Scientist: The target is a DUF302 domain-containing protein from Nitratidesulfovibrio, possibly just one domain of it: MIEARSGGVVCVTCQGTVPEVWERLLRTLDDMSVPVFCTVDHAANAERAGLRMPATRVVTFGNPAVGTLLMLEAASIAMDLPLRMLVREAEGVTVLSYARPEALAARHGIDPSFPPVEKVSTFMAGLAESVRTGR

The starting design is a 77-residue minibinder: DDDDNEPVRLMDLNVDGIPYELYRQGKTLYAYGSDGKSYEWPFNPYLRPYLENPEGQETFRDVAEYYLKKEIDKARQ

Folding the sequences together gives this model.
């Protein structure tokens, strides 16, 4: 397991290939009734430009009721919402990453003890753990 | 408007073990504590829809307790 908090990003190593972990992430979000707003396949985009890179996918998702509270607290956090998770290949393993919600909030002047920040932090950690293990 | 000038009781709060009664009057929230102390902070009208159902009210309570704690901390300085 690789976890890094330097720069405000949480990284965890996941069981499975990038496609397997990606499908598990999307299924988990769907099972939780969390709206997905968009997905980006960076490797596919690179390929269309004649370039190559390791598998790298991003999904955006979120609960508008929670997101609204964050944006009402500090409008500029809208730049960093909705929430995102990254699934990518790194050195033969699958890594799942997300911005640490406390650091993201602090960048916009939001106290990390503001209840929506704590709620997002708990949610992202739980989602990451569920996807990491397949449970 | 007369409705904006009348205090409206919204809910009970608890901060640091002390119960408070929360009211809105116009654009201001007022918390009156069982310890006889009171605090106030602005009411954000965009938060009004959260008061319309039980789940929203729970969210509003959490946020109101957060702001009340900040006012209490300011008063201790």
């Amino acid at each position: 397991m690789i976890e890094a908090r330097s720069g405000g990003v949480v990284c965890v190593t996941c069981q499975g290939t990038v496609p397997e972990v990606w499908e598990r992430l999307l299924r988990t979000l769907d099972d939780m009734s969390v709206p997905v707003f968009c997905t980006v396949d960076h490797a596919a985009n690179a390929e269309r430009a004649g370039l190559r890179m390791p598998a790298t996918r991003v999904v955006t998702f979120g609960n508008p009721a929670v997101g609204t509270l964050l944006m009402l607290e500090a409008a500029s956090i809208a730049m960093d919402l909705p929430l995102r998770m990254l699934v990518r290949e790194a050195e033969g393993v699958t890594v799942l990453s997300y911005a640490r919600p406390e650091a993201l909030a602090a960048r916009h002047g939001i106290d990390p003890s503001f209840p929506p920040v704590e709620k997002v932090s708990t949610f992202m950690a739980g989602l990451a753990e569920s996807v990491r293990t397949g449970r | 408007d007369d409705d904006d000038n009348e205090p409206v009781r919204l809910m009970d709060l608890n901060v640091d073990g002390i119960p408070y009664e929360l009211y809105r009057q116009g654009k201001t929230l007022y918390a009156y504590g069982s310890d006889g102390k009171s605090y106030e902070w602005p009411f954000n009208p965009y938060l009004r829809p959260y008061l319309e159902n039980p789940e929203g009210q729970e969210t509003f309570r959490d946020v109101a307790e957060y702001y009340l704690k900040k006012e209490i901390d300011k008063a201790r300085q």

How does it sit?

Colleague: Two binder helices meet the target. From the first, Y46 rests on target L72, while Y50 lies against target A65 and L69 and hydrogen-bonds to the A65 backbone. From the second, T59 touches target L69, D62 meets target P115, and V63 covers target F114 and P116. Binder Y66 spans the target's D111, S113, F114 and P115, and binder Y67 hydrogen-bonds to target E73. Every structure and effect here comes from computation, not measurement.

Scientist: For the first round, rate Y50F+Y66Q as a modification to the binder.

Colleague: Very harmful, most likely: the prediction finds no reliable bound arrangement. Binder position 50 loses the hydroxyl that can bond to the target backbone, and 66 loses the ring lying over target F114 and P115. Either loss could matter.

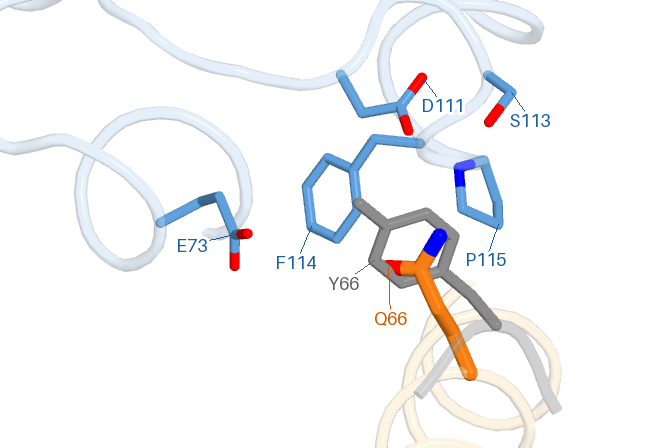
Y66Q near target E73, D111, S113, F114 and P115, with the old side chain gray, the new one orange and target residues blue. In every panel, a dashed line is a polar contact in that particular model; the description keeps to bonds found in a majority of the models.

Scientist: Should I expect L47R+Y67W to leave binding intact, or change it?

Colleague: Expect a change, much for the worse, with no dependable pose. Binder L47 only grazes target L69 and L72, but arginine would bring charge beside those greasy side chains. Tryptophan also replaces the tyrosine bonded to target E73 with something bulkier.

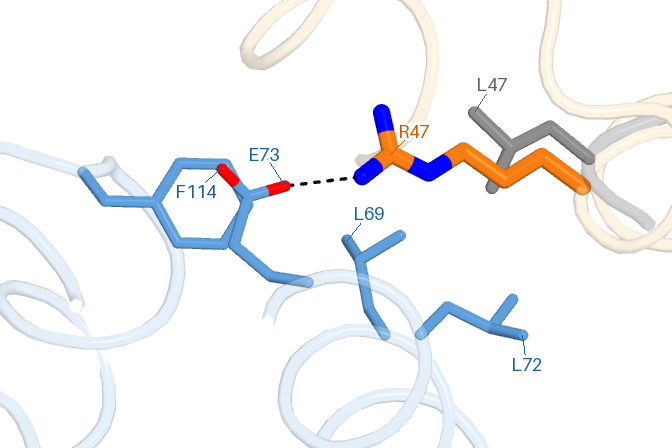
L47R beside target L69, L72, E73 and F114.

Scientist: How would N53T+T59N+D62P change the interaction?

Colleague: It is predicted to strengthen it, making this the running best. Binder N59 trades packing on target L69 for a hydrogen bond to target K119, and binder V63 picks up L69. Binder P62 still meets target P115, plausibly a better match than charged aspartate. Binder Y66 lets go of target S113, and loop position 53 stays off the target. No substitution can take sole credit.

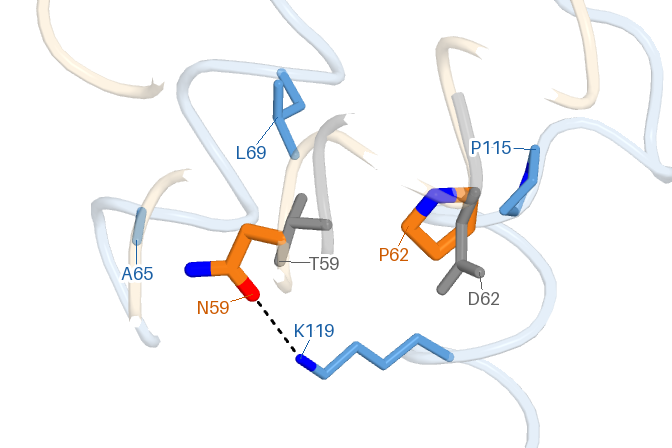
T59N and D62P with target A65, L69, P115 and K119.

Scientist: Is Y67K+E71A harmful or helpful?

Colleague: Very harmful, the prediction says. Binder K67 and K70 form salt bridges with target E73 and D111, respectively, and position 71 has no lasting contact either way. But binder Y50 loses its backbone bond and its packing on target L69, and binder N59 loses target K119. The new charge pairs apparently don't compensate.

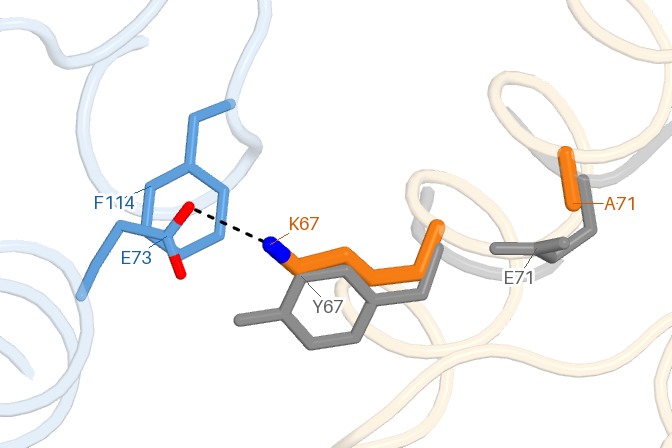
Y67K and E71A, shown with target E73 and F114.

Scientist: Would Y46Q+Y50F tighten or loosen the grip?

Colleague: Loosen it, in the model. Binder Q46 still reaches target L72. Binder F50 keeps target A65 and L69 but loses T68 and, lacking a hydroxyl, the backbone bond. Binder V63 also slips off L69. The missing hydroxyl is a reasonable suspect, though not tested alone.

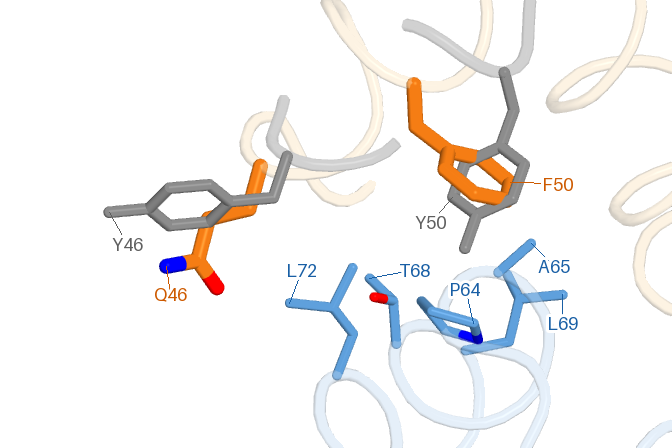
Y46Q and Y50F against target A65, T68, L69 and L72.

Scientist: How do you rate Q57K+Y66F?

Colleague: Most likely harmful to predicted binding. Binder position 57 stays clear of the target. Binder F66 keeps target F114 and P115 and adds D111, while binder V63 loses target L69. A purely nonpolar ring may suit that aspartate's surroundings less well than tyrosine.

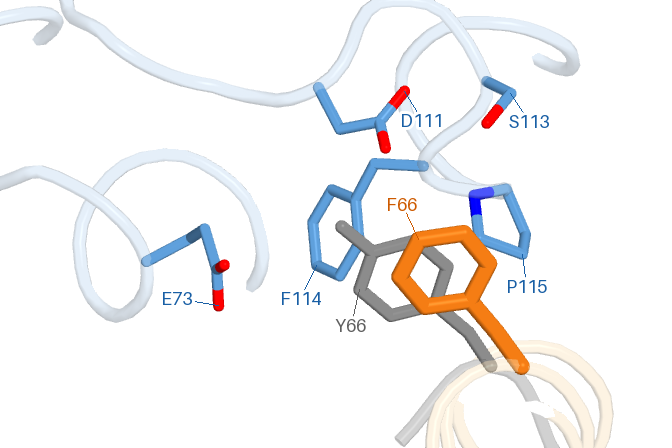
Y66F alongside target D111, S113, F114 and P115.

Scientist: Should I expect V63Y+Y66F to preserve binding or alter it?

Colleague: Expect it to get far worse; no convincing complex emerges. Binder V63 nestles among target L69, F114 and P116, where tyrosine may be too large. Y66F kept its pose in the previous round, which points toward V63Y.

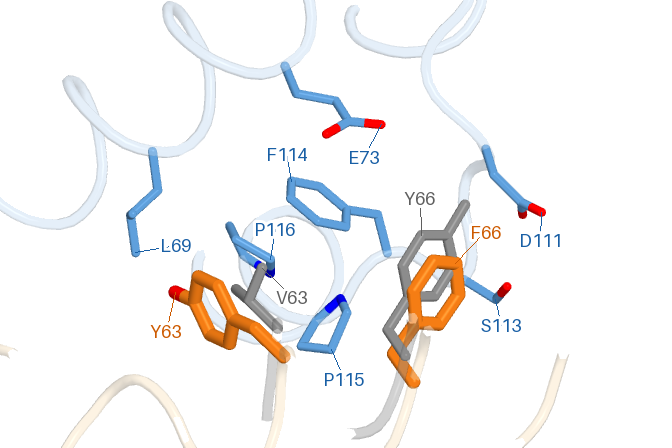
V63Y and Y66F near target L69, F114, P115 and P116.

Scientist: What would L47F+Y50H do to the interaction?

Colleague: Weaken it greatly, by prediction, leaving the placement uncertain. Binder L47 lies against target L72 in the running best, and phenylalanine could crowd it. Histidine at binder 50 is shorter and more polar than tyrosine, so may neither reach the target's A65 backbone nor cover its T68 and L69.

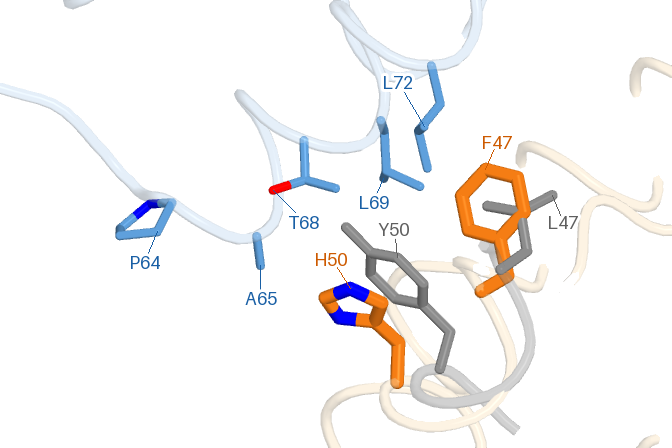
L47F and Y50H with target A65, T68, L69 and L72.

Scientist: Does N59D+Y67V help or harm?

Colleague: It harms modelled binding. Binder D59 turns the hydrogen bond with target K119 into a salt bridge, but binder V67 cannot bond to target E73 and holds no steady contact. Again, a new charge pair isn't enough.

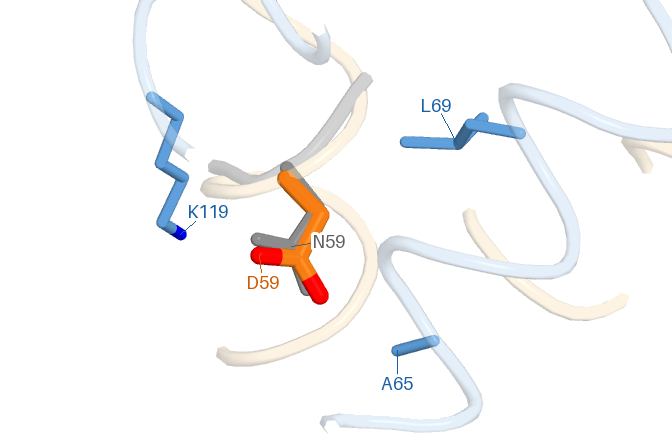
N59D beside target A65, L69 and K119.

Scientist: Would L29A+G56L make the grip tighter or looser?

Colleague: Tighter, as computed, and it becomes the running best. Binder position 29, on a strand, is out of contact before and after. Binder L56 just brushes target A65, which the glycine didn't. Leucine might steady the second helix, but the contacts hardly explain the gain.

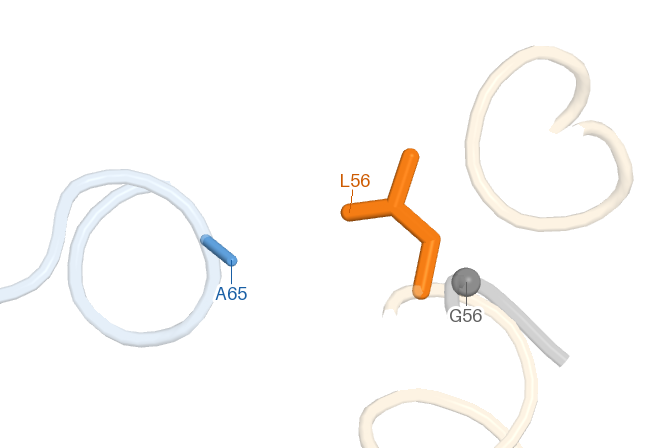
G56L next to target A65.

Scientist: Rate Y46T+L47A+Y67M for me.

Colleague: Most likely very harmful, with no trustworthy pose predicted. Both binder side chains covering target L72 shrink. Methionine also cannot reproduce the bond to target E73 made by binder Y67, whose ring rests on target F114 in the running best.

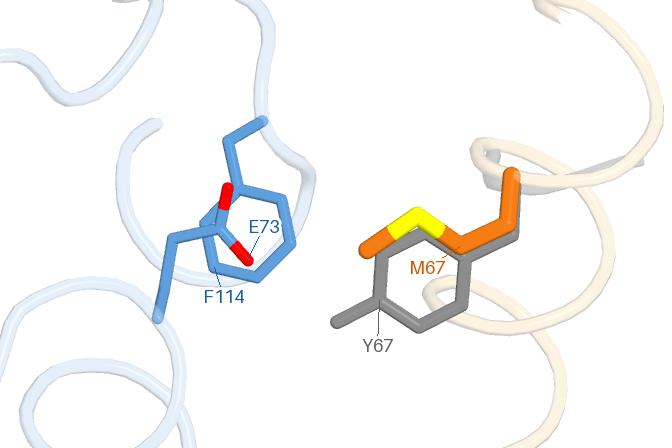
Y67M with target E73 and F114.

Scientist: Should I expect binding to stay the same with Y46A+N59T+V63I?

Colleague: No, expect it to be much worse; the binder has no clear placement. Alanine removes the binder ring on target L72, threonine replaces the asparagine bonded to target K119, and isoleucine adds bulk against target L69, F114 and P116. Their shares can't be separated.

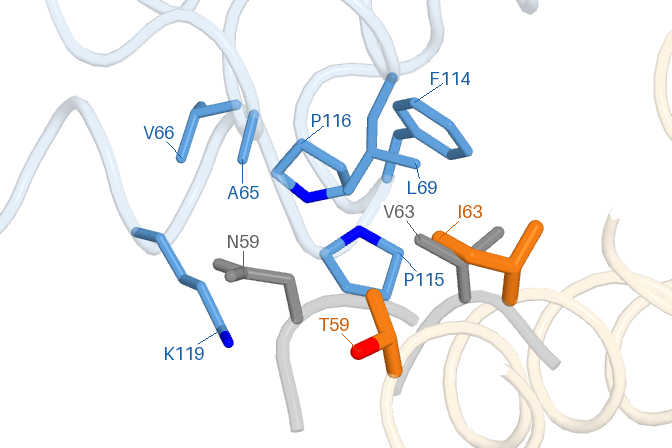
N59T and V63I among target A65, V66, L69, F114, P116 and K119.

Scientist: How would L56Y+N59L affect the interaction?

Colleague: It likely wouldn't change predicted binding, so the running best stays. Binder Y56 settles onto target A65. Binder L59 gives up its predecessor's hydrogen bond and packs against target A65, V66, L69 and K119. Binder F60 gains target L69 as binder V63 loses it. The gains and losses seem to cancel.

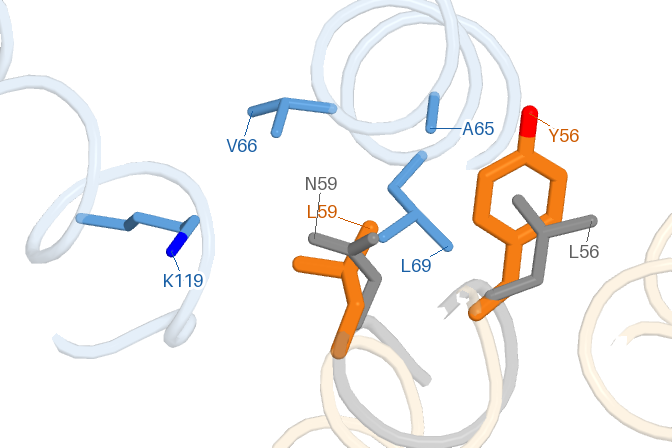
L56Y and N59L facing target A65, V66, L69 and K119.

Scientist: Is N59Y+V63M helpful or harmful?

Colleague: Very harmful, according to the model. Binder Y59 bonds to target N63 in place of K119 and covers target A65, V66, L69 and K119, while binder M63 keeps the valine's partners. Yet binder L47 leaves target L72, and binder Y50 leaves target T68. Extra bulk on the second helix may pry the first away.

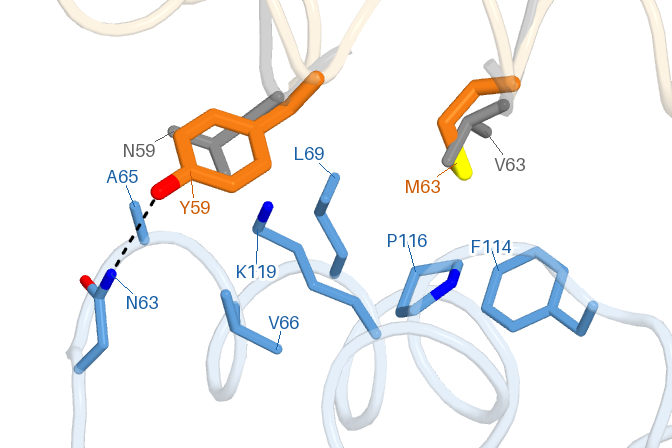
N59Y and V63M with target N63, A65, V66, L69, F114, P116 and K119.

Scientist: Would Y50N+N59Q+Y66T loosen or tighten the hold?

Colleague: Loosen it sharply, in a prediction with no credible pose. Small polar residues replace the binder's rings over target A65 and L69 and over target F114 and P115, probably sacrificing much of the packing. That obscures any effect of lengthening the amide that bonds to target K119.

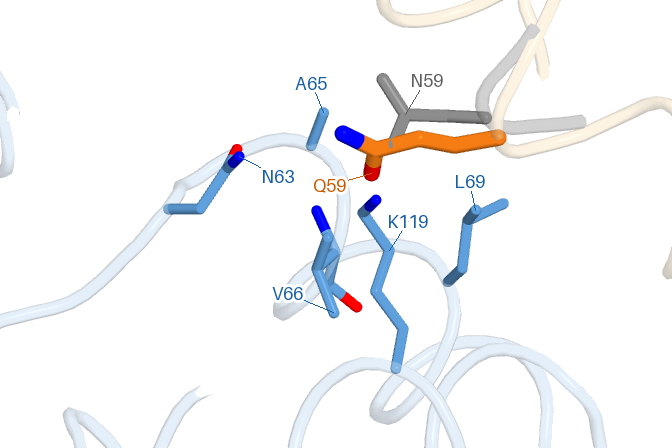
N59Q near target N63, A65, V66, L69 and K119.

Scientist: What is your rating of P62E+V63L?

Colleague: Most likely very harmful to computed binding. Binder E62 keeps target P115 and forms a salt bridge with target K119, which binder N59 releases. Binder L63 adds P115 to the valine's contacts. But binder L47 and Y50 again lose target L72 and T68, as with methionine at 63, suggesting that a longer side chain there displaces the first helix.

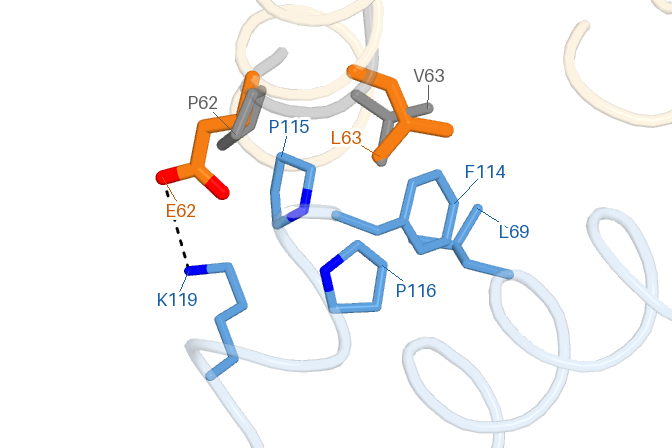
P62E and V63L against target L69, F114, P115, P116 and K119.

Scientist: Should I expect D16E+N59L to leave binding as it is, or shift it?

Colleague: Expect a shift for the better, giving a new running best. Binder L59 exchanges the hydrogen bond for packing on target A65, V66 and K119, whose long hydrocarbon stem can suit leucine. Loop position 16 has no steady contact either way, so L59 is the likelier cause. Still, it brought no net gain alongside L56Y, and it is never tested alone.

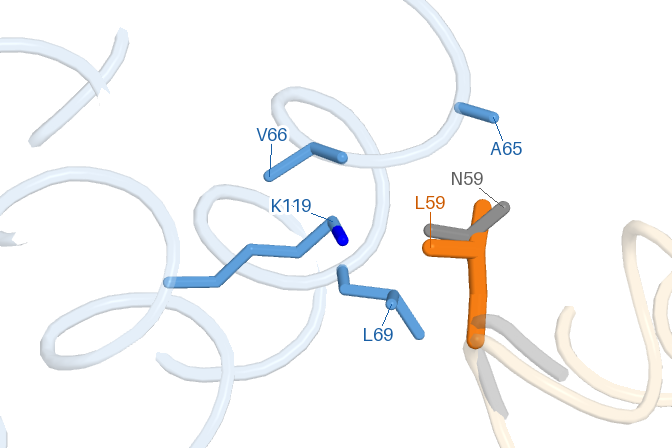
N59L with target A65, V66, L69 and K119.

Scientist: How would L56R+V63I change the interaction?

Colleague: It is predicted to weaken it. Binder R56 loses the light touch on target A65. Binder I63 keeps target L69, F114 and P116, but binder L59 comes off target A65 and V66. Either substitution could be disturbing that packing.

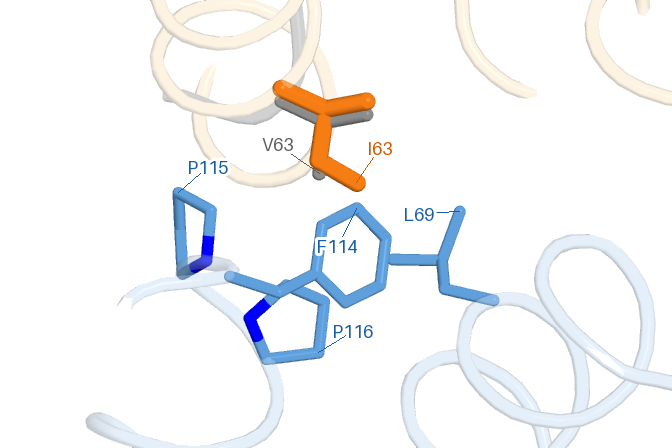
V63I among target L69, F114, P115 and P116.

Scientist: Which design comes out best overall?

Colleague: The one from the D16E+N59L round. Relative to the start it carries D16E+L29A+N53T+G56L+T59L+D62P, and it is predicted to bind far better, with a confidently modelled interface.

Its sequence is: DDDDNEPVRLMDLNVEGIPYELYRQGKTAYAYGSDGKSYEWPFNPYLRPYLETPELQELFRPVAEYYLKKEIDKARQ

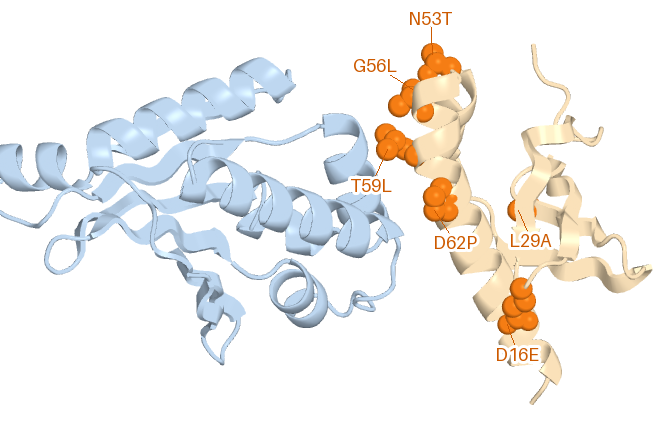
The whole final complex, with the target pale blue, the binder pale orange and the side chains that differ from the start as orange spheres.

Scientist: So what does this target want from a binder?

Colleague: The predictions favor close nonpolar packing, secured by tyrosine hydrogen bonds. On the binder's first helix, that means Y46 and L47 over target L72, and Y50 covering target A65, T68 and L69 while bonding to the A65 backbone. On the second, they favor leucine at 59 against target A65, V66 and K119, proline at 62 on target P115, and a compact valine at 63 among target L69, F114 and P116. Binder Y66 lies over target S113, F114 and P115, and binder Y67 bonds to target E73 while resting on F114.

They disfavor replacing those tyrosines or L47, enlarging binder position 63, and gaining salt bridges at the expense of existing contacts. Since the substitutions all come in groups, each preference is an inference.